# Antibody variants against an MbtH domain protein

The target is a bacterial MbtH domain protein (residues unprefixed): MNELVQRLSEGEHPVEASLRPEKTATALKESIDRGYVHIKFTDTRGGTDLGVRLDREASNFNEADFEHQTGKVQLVGNLTLNYVKVRCIADIDLATLEGKGYLEPVEA

The starting antibody Fv (heavy chain H:, light chain L:, each numbered sequentially): VH: QVQLVQSGAEVKKPGASVKVSCKAFGYTFTDYIIHWVRQAPGQGLEWVGWIDLEDGDTNYAQKFQGRVTMTRDTSISTAYMELSRLRSDDTAVYYCARSGPNLGILGIWGQGTMVTVSS VL: DIQMTQSPSSVSASVGDRVTIACRASESVDLNLNWYQQRPGKAPQLLIYAYSFLASGVPSRFSGSGSGTDFTLTINSLQPEDFATYYCQQYYFAPETFGGGTKLEIK

The two are predicted to dock like this:
Amino acid sequence: MNELVQRLSEGEHPVEASLRPEKTATALKESIDRGYVHIKFTDTRGGTDLGVRLDREASNFNEADFEHQTGKVQLVGNLTLNYVKVRCIADIDLATLEGKGYLEPVEA
Amino acid sequence: QVQLVQSGAEVKKPGASVKVSCKAFGYTFTDYIIHWVRQAPGQGLEWVGWIDLEDGDTNYAQKFQGRVTMTRDTSISTAYMELSRLRSDDTAVYYCARSGPNLGILGIWGQGTMVTVSS
Amino acid sequence: DIQMTQSPSSVSASVGDRVTIACRASESVDLNLNWYQQRPGKAPQLLIYAYSFLASGVPSRFSGSGSGTDFTLTINSLQPEDFATYYCQQYYFAPETFGGGTKLEIK
Repeated sequence: MNELVQRLSEGEHPVEASLRPEKTATALKESIDRGYVHIKFTDTRGGTDLGVRLDREASNFNEADFEHQTGKVQLVGNLTLNYVKVRCIADIDLATLEGKGYLEPVEA
Repeated sequence: QVQLVQSGAEVKKPGASVKVSCKAFGYTFTDYIIHWVRQAPGQGLEWVGWIDLEDGDTNYAQKFQGRVTMTRDTSISTAYMELSRLRSDDTAVYYCARSGPNLGILGIWGQGTMVTVSS
Repeated sequence: DIQMTQSPSSVSASVGDRVTIACRASESVDLNLNWYQQRPGKAPQLLIYAYSFLASGVPSRFSGSGSGTDFTLTINSLQPEDFATYYCQQYYFAPETFGGGTKLEIK
């Protein structure tokens, strides 16, 4: 299994929502509504910015207040990183757009 | 600042081997991955493979498996691609390109090395 | 192997025009698709990564869209420097494969 995939699958890692043009809770909400979010793992060489196809049913928005930028979300989704199918689980604080996340290999 | 500089053009006979170099400048060499991509005259781009510069791990396209060897010398920040048993349809420009640990996003390219295989 | 098919193979357009270029994968590549620009005699340059994100320094007149098997590169208000060949590339599975290219020519 790819070394980066293995590393990001072990323990929890610092993450941030990777957003353009501005890093706001509104921009994150728009990405969530499109069904695709970018999550950046910040503790790797140059960072690892991942496009994640959101699994809305596995994700949790119960504590989110996007309008007031308070609370948190749990984003769960799927992607292929370095030829390995993985799930990405990220807990993001809406005030900072930062949090913790990890990967789970699907076919390893 | 950040750039990849490749060795000069080569002319080879069928059956020979060629070794192309790709020297990195302006960044920490071992933090990245080098891909090799070739382009036959007037044609599109074809991926040959990659080498992880930290540990030397490689992944080759099946088409080149058994004929290509990718190596690196970390002391001089240089990656190499050697292609053996050359044939005329290996005539192409060979590019090296850099990606981060998230493979496949080729942000920095060398200038290309023309390899001509003719009898 | 995942085959990438670009259409059209060439297009003639004028400065100021809007152009779209299509890329179709033989199977889903999810969001793992890049676009490259290659000017004559030069190496390719990354234009768009992860299907829709602009590479550093790329003007906002370029945009990407799509998912799965069907992707589009759009250039709004063509400039003289945009006349080049454009390639899509999947990096979902090895071997990484490129489309056949679309040559954008001045009319």

All structures and effects on binding are computed rather than measured, and reflect how a structure prediction model rates each interface.

## Step 1

With H:P101->E / L:Y51->M, predicted affinity rises sharply, and this variant becomes the incumbent, the design on which further swaps are made. In CDR-H3, H:P101 offers only a backbone hydrogen bond to N82. Glutamate keeps it, forms salt bridges with R7 and R45, bonds to the R45 backbone and packs against L4 and R45. The two arginines plausibly outweigh the like charge of nearby E3.

In CDR-L2, methionine rests on Y36, which tyrosine only grazes. Elsewhere, H:D52 pairs with R45 and L:Y49 bonds to D49, while H:W50 loses its bond to Y83. The contacts point to the glutamate, but neither swap is tested alone.

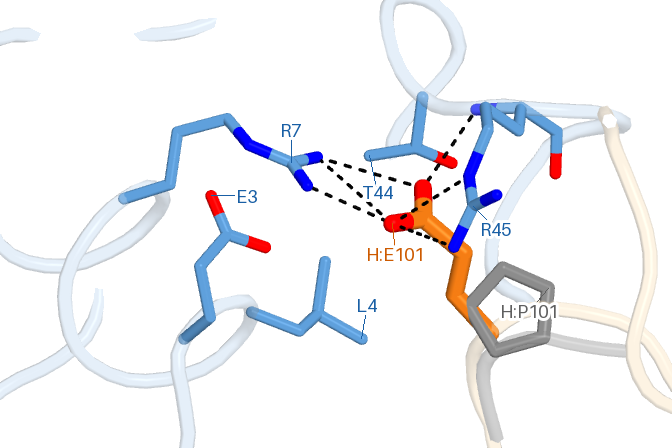
H:P101->E beside E3, L4, R7 and R45, with the old side chain gray, the new one orange and target residues blue. These views use one predicted model apiece and draw its polar contacts as dashes; a bond that most other predictions lack is treated as absent in the text.

## Step 2

Predicted binding is weaker after H:E101->W / L:M51->L, so the incumbent stays. Tryptophan spreads over E3, L4, R7, T44 and R45 and retains the backbone bond to N82, but cannot form the salt bridges. The branched leucine hardly reaches Y36, where methionine packs. Broad coverage seems a poor substitute for charge pairing, although the looser fit at Y36 may share the blame.

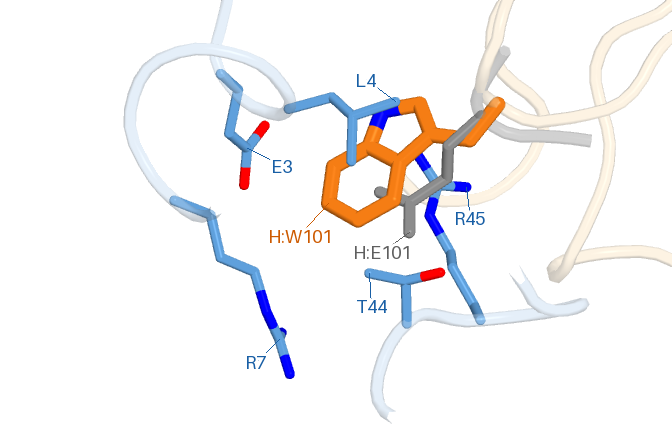
H:E101->W among E3, L4, R7, T44 and R45.

## Step 3

L:L31->E / L:Y92->D is far inferior by the score. In CDR-L1, leucine lies against Y36, V52 and R53, whereas glutamate keeps only R53. In CDR-L3, aspartate trades the tyrosine's packing on T80 for a salt bridge with K85. The pose shifts, and H:T30, H:D31 and H:D52 lose contacts with R45. Despite its basic residues, this patch appears to need packing more than extra acids.

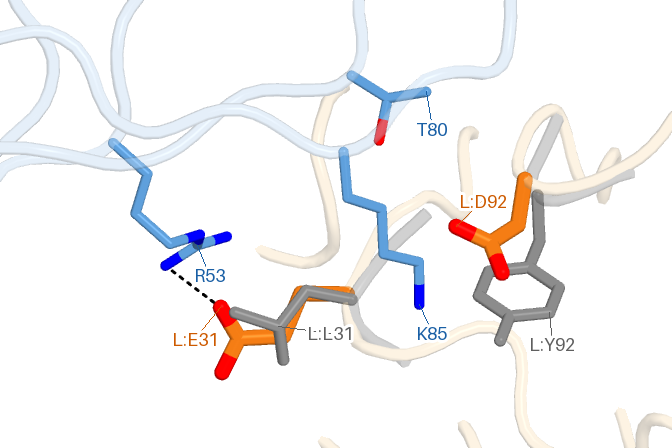
L:L31->E / L:Y92->D near R53, T80 and K85, with the old binder laid onto the new pose.

## Step 4

Predicted affinity falls with L:N32->D / L:F53->S. Asparagine hydrogen-bonds to the T80 backbone, and aspartate, which lacks the amide donor, loses that bond. The L:F53 ring covers S18, L19, R20 and H38, while serine makes just a hydrogen bond to H38. That bond and a new one from the L:A50 backbone to H38 apparently do not repay the losses.

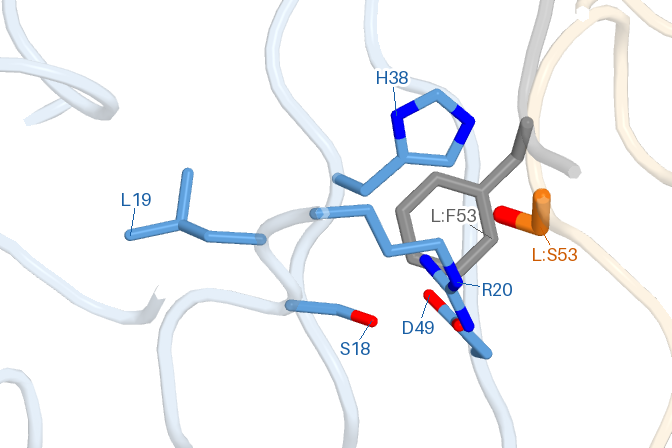
L:F53->S with S18, L19, R20 and H38.

## Step 5

The swaps H:E101->R / L:L31->M give weaker predicted binding. Arginine keeps only the backbone bond to N82 and puts a positive charge where glutamate pairs with R7 and R45. H:D52 and H:E54 also lose their bridges to R45, though H:D31 gains one. Methionine preserves the leucine's contacts and adds G51, which makes the charge reversal the likelier cause.

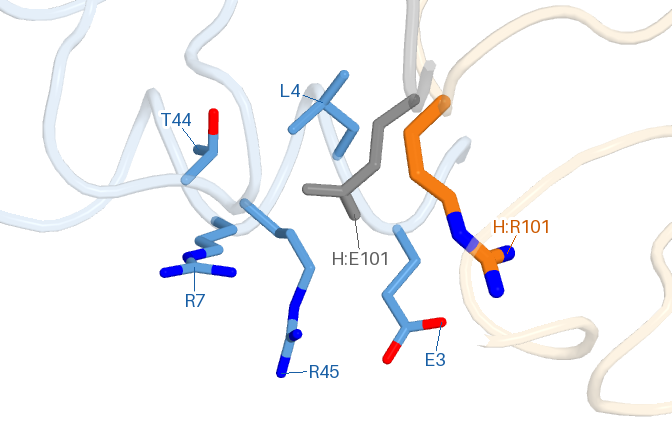
H:E101->R next to E3, L4, R7 and R45.

## Step 6

Combining H:D52->I / L:D30->I / L:F53->D / L:A94->V makes predicted affinity fall steeply. The variant cannot be placed reliably on the target, so only the old contacts offer clues. The isoleucines remove the acids that pair H:D52 with R45 and L:D30 with R53. Aspartate replaces the ring lying on R20 and H38, and valine adds bulk where L:A94 meets Y83. Any of these could contribute.

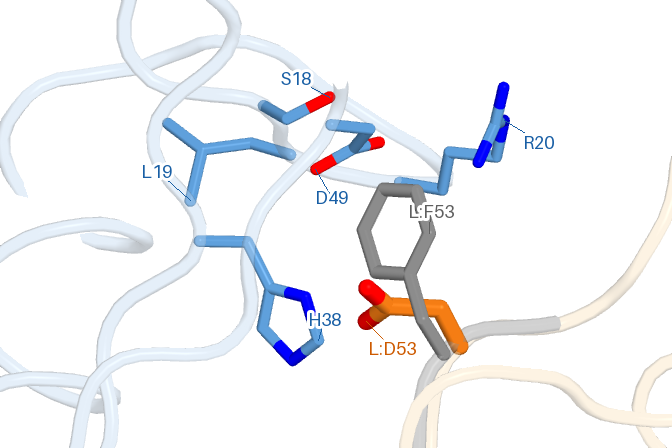
L:F53->D near S18, R20, H38 and D49, with the variant laid onto the earlier pose.

## Step 7

H:Y32->M / L:L31->V is inferior to the incumbent by the score. H:Y32 only brushes R45 and G46, and methionine finds no lasting contact there. The shorter valine keeps Y36 and picks up G51, but gives up the leucine's contacts with V52 and R53. Reduced reach may explain the result, as may the loss of the peripheral aromatic ring.

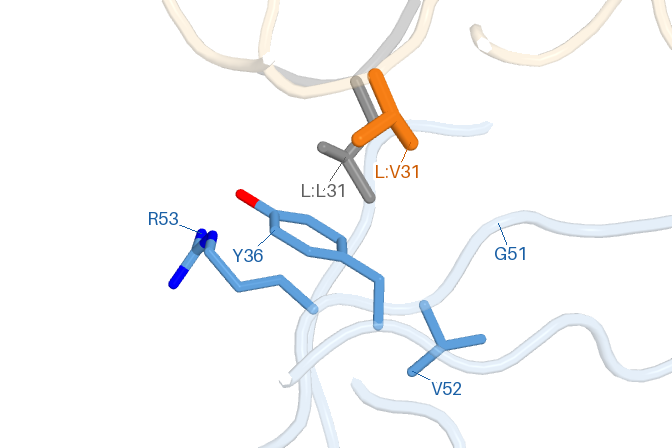
L:L31->V against Y36, G51, V52 and R53.

## Step 8

For H:N102->D / H:L103->Y, predicted binding is stronger, and both swaps are carried forward. Tyrosine retains the leucine's backbone bond and packing at N82, while adding packing on Y83 and a hydrogen bond to N2. A ring with a polar tip seems well suited to this mix of aromatic and amide neighbors.

Aspartate rests on T48, giving up the asparagine's bond to the D49 backbone and its contact with L81. H:W50 regains its bond to Y83, and R45 forms a bridge with H:D31 while losing H:T30 and H:D52. The tyrosine's contacts are the more persuasive, but this step does not separate the swaps.

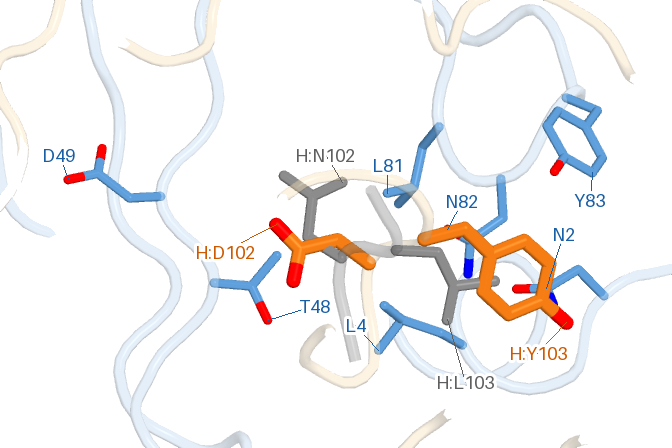
H:N102->D / H:L103->Y with N2, T48, D49, L81, N82 and Y83.

## Step 9

L:D30->M / L:F53->Y leaves predicted binding much weaker, with no dependable pose. In the incumbent, L:D30 forms a salt bridge with R53, which neutral methionine cannot supply. L:F53 sits against S18, R20, H38 and D49, and tyrosine adds a hydroxyl to that ring. Losing the charge is the larger chemical change and a plausible cause.

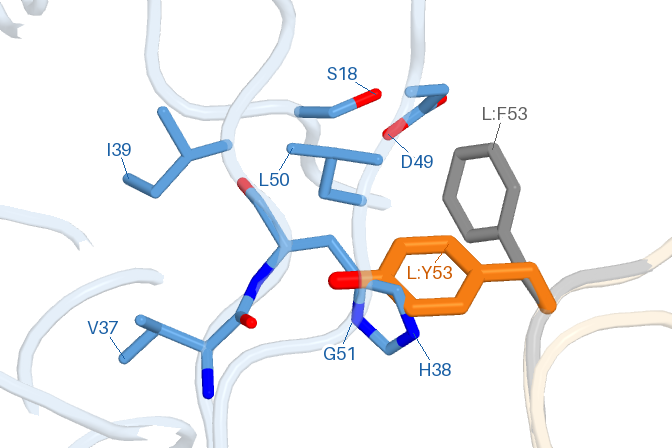
L:F53->Y near S18, V37, H38 and D49, with the variant superposed on the earlier pose.

## Step 10

After H:Y103->P / L:A94->G, predicted affinity falls a long way, and the binder's placement is uncertain. Proline removes the side chain that reaches N2 and Y83. It also constrains the loop and lacks a backbone NH, which could disrupt the bond to N82. Glycine deletes the methyl group touching Y83, so both swaps probably erode the same patch.

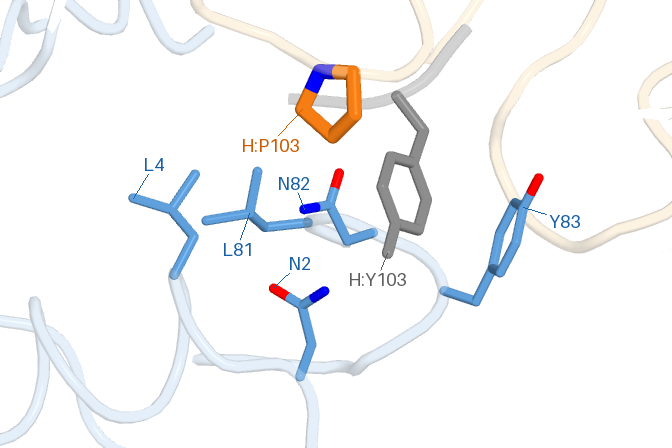
H:Y103->P by N2, N82 and Y83, with the variant set onto the earlier pose.

## Step 11

The variant L:S52->L / L:Y91->V is inferior by the score. Serine makes only glancing contact with Y36 and H38, whereas leucine packs against Y36. L:Y91 and its replacement both sit at the fringe of Y83. These contacts do not explain the decline. The tyrosine might support the antibody's own loops, but that is conjecture.

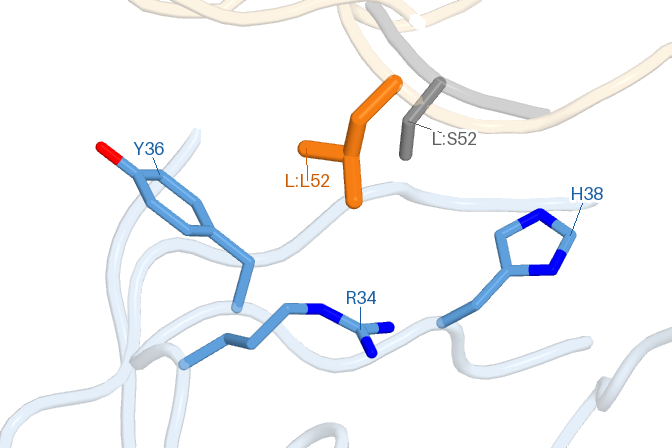
L:S52->L beside R34, Y36 and H38.

## Step 12

Predicted binding is far weaker with L:N32->Y / L:Y92->W, and no trustworthy pose emerges. Both original residues address T80, L:N32 by bonding to its backbone and L:Y92 by packing against it. Enlarging both may crowd this strand, and tyrosine is unlikely to reproduce the geometry of the short amide. As in step 4, a variant lacking L:N32 fares worse.

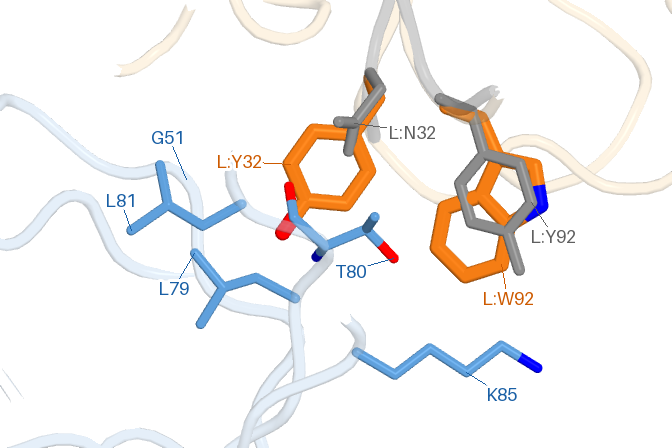
L:N32->Y / L:Y92->W around L79, T80, L81 and K85, with the variant laid onto the earlier pose.

## Step 13

H:Y103->F / L:M51->L / L:F53->D / L:L54->V proves far inferior by the score, and its docking is unresolved. Phenylalanine lacks the hydroxyl available for bonding to N2, and leucine replaces the methionine on Y36. Aspartate removes the L:F53 ring and could bring a like charge near D49. L:L54 has little contact to lose, only skimming R20. The leucine and aspartate swaps also feature in the setbacks of steps 2 and 6, respectively, though never alone.

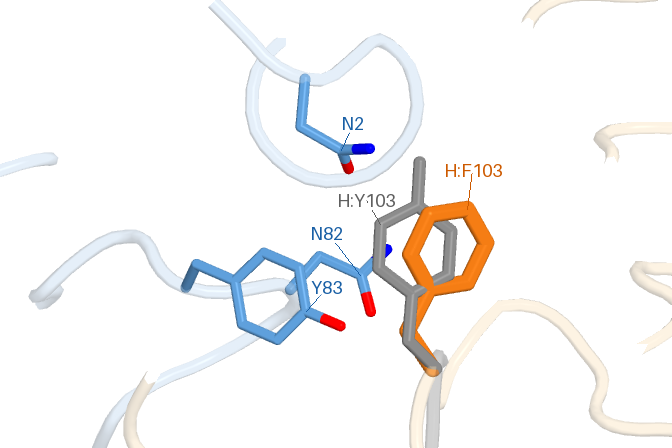
H:Y103->F with N2, N82 and Y83, the variant overlaid on the earlier pose.

## Step 14

With H:D31->I / L:D30->R, predicted affinity falls sharply, and the complex cannot be modelled with confidence. Each aspartate pairs with a target arginine in the incumbent, H:D31 with R45 and L:D30 with R53. Isoleucine removes the first charge and arginine reverses the second, probably turning attraction into repulsion. This echoes steps 6 and 9, which also replace L:D30.

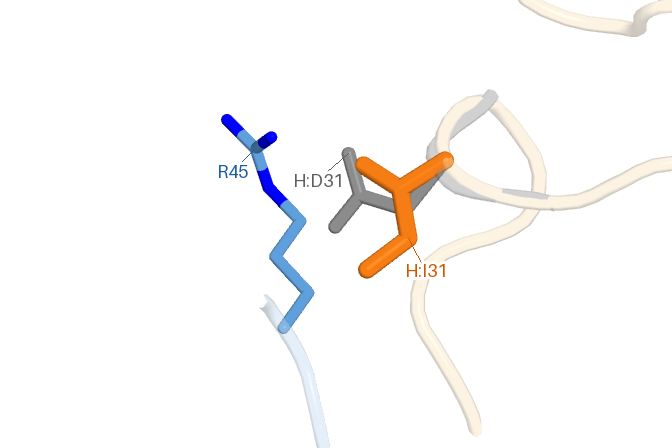
H:D31->I next to R45, with the variant placed in the earlier pose.

## Step 15

L:L31->F / L:Y92->L yields weaker predicted binding. Phenylalanine stays on Y36 and touches R53 in place of G51, while the new leucine packs on T80 as the tyrosine does. The contacts change too little to give a clear reason. Side-chain shape may matter here beyond hydrophobic character alone.

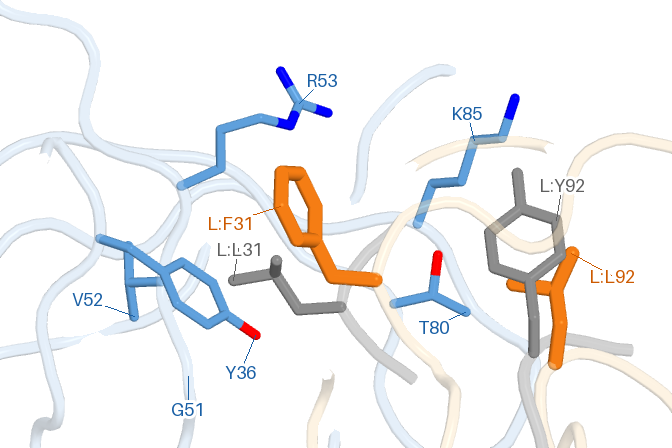
L:L31->F / L:Y92->L among Y36, G51, R53 and T80.

## Step 16

Predicted affinity rises with H:D102->N / L:S52->V / L:A55->Q / L:F93->S, and all four swaps enter the incumbent. The restored asparagine keeps the contact with T48 and recovers its bond to the D49 backbone, plausibly because an amide can donate where aspartate cannot. Valine packs on Y36, which serine only brushes. Leucine does so too in step 11, so that contact alone does not ensure a gain.

L:Q55 and L:S93 remain marginal to R20 and Y83, like their predecessors. R45 regains H:T30 and H:D52 but loses its bridge to H:D31, and L:F53 leaves S18 and D49. No single swap can be credited.

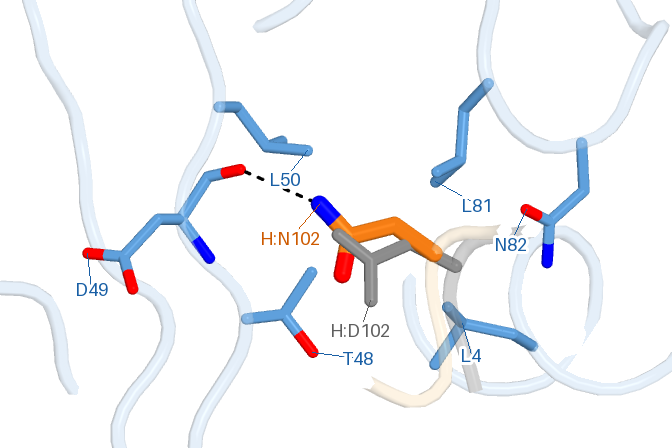
H:D102->N alongside T48, D49, L81 and N82.

## Step 17

H:T30->D / H:Y103->N / L:A50->N / L:V52->Y makes predicted binding much weaker. Aspartate loses the threonine's backbone bond to R45 and finds no stable partner, so an acid near this arginine is not automatically useful. H:N103 keeps the backbone bond to N82 but forfeits the ring's packing and the bond to N2. L:Y52 loses the valine's hold on Y36, and the H:D52 bridge to R45 disappears. Closer packing on G51 by L:N50 seems small compensation.

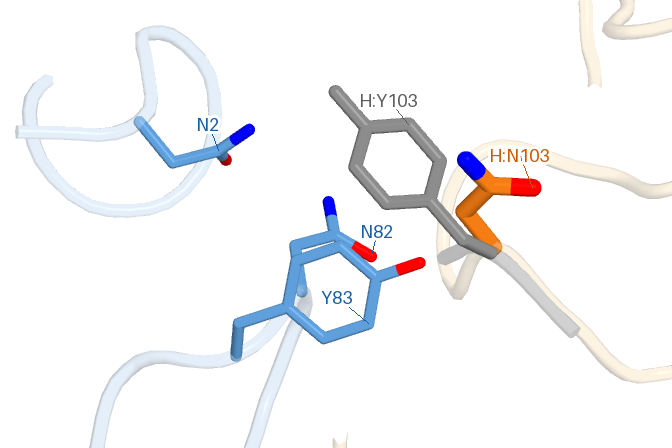
H:Y103->N near N2, N82 and Y83.

## Step 18

Predicted affinity is essentially unchanged by L:F53->Y / L:E96->L, and the incumbent is retained. Phenylalanine lies along Y36, V37, H38 and G51. Tyrosine still packs on the last two and hydrogen-bonds to the backbone of Y36, V37 and H38. Leucine drops the glutamate's bond to Y83, and the bonds from H:W50 to Y83 and H:Y103 to N2 also go. Gains and losses may cancel. The tolerance of tyrosine here points toward L:D30->M as the problem in step 9, although the backgrounds differ.

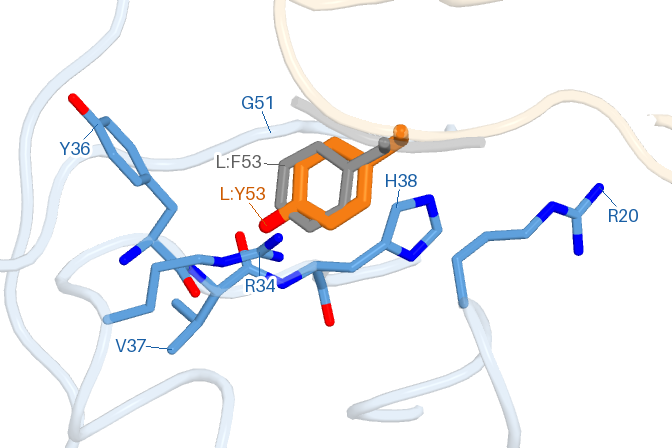
L:F53->Y against Y36, V37, H38 and G51.

## The resulting design and what the target wants

The step 16 variant is the best overall and is far superior to the start by the score. It carries H:P101->E / H:L103->Y / L:Y51->M / L:S52->V / L:A55->Q / L:F93->S, and its interface is predicted with confidence.

Its sequence is: VH: QVQLVQSGAEVKKPGASVKVSCKAFGYTFTDYIIHWVRQAPGQGLEWVGWIDLEDGDTNYAQKFQGRVTMTRDTSISTAYMELSRLRSDDTAVYYCARSGENYGILGIWGQGTMVTVSS VL: DIQMTQSPSSVSASVGDRVTIACRASESVDLNLNWYQQRPGKAPQLLIYAMVFLQSGVPSRFSGSGSGTDFTLTINSLQPEDFATYYCQQYYSAPETFGGGTKLEIK

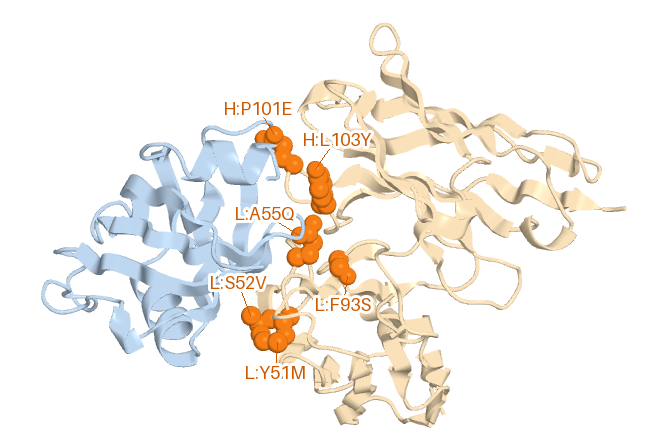
The whole final complex, with the target pale blue, the binder pale orange and side chains that differ from the start as orange spheres.

The predictions favor well-placed acids facing the target's arginines: H:E101 at R7 and R45, H:D52 and H:E54 at R45, and L:D30 at R53. They favor neutral amides against the strand backbones, with H:N102 at D49 and L:N32 at T80.

For packing, they favor tyrosine at H:103, spanning N2, N82 and Y83, and at L:92, against T80 and K85. The surface around Y36 and H38 suits the aliphatic L:L31, L:M51 and L:V52, together with an aromatic ring at L:53. H:W50, L:A94 and L:E96 surround Y83, though the glutamate appears replaceable alongside L:Y53.

The predictions disfavor removing or reversing the charges at H:101 and L:30, placing acids at packing positions, stripping the rings from H:103 or L:53, and adding bulk around T80. Because every step combines swaps, these preferences for individual positions remain inferences.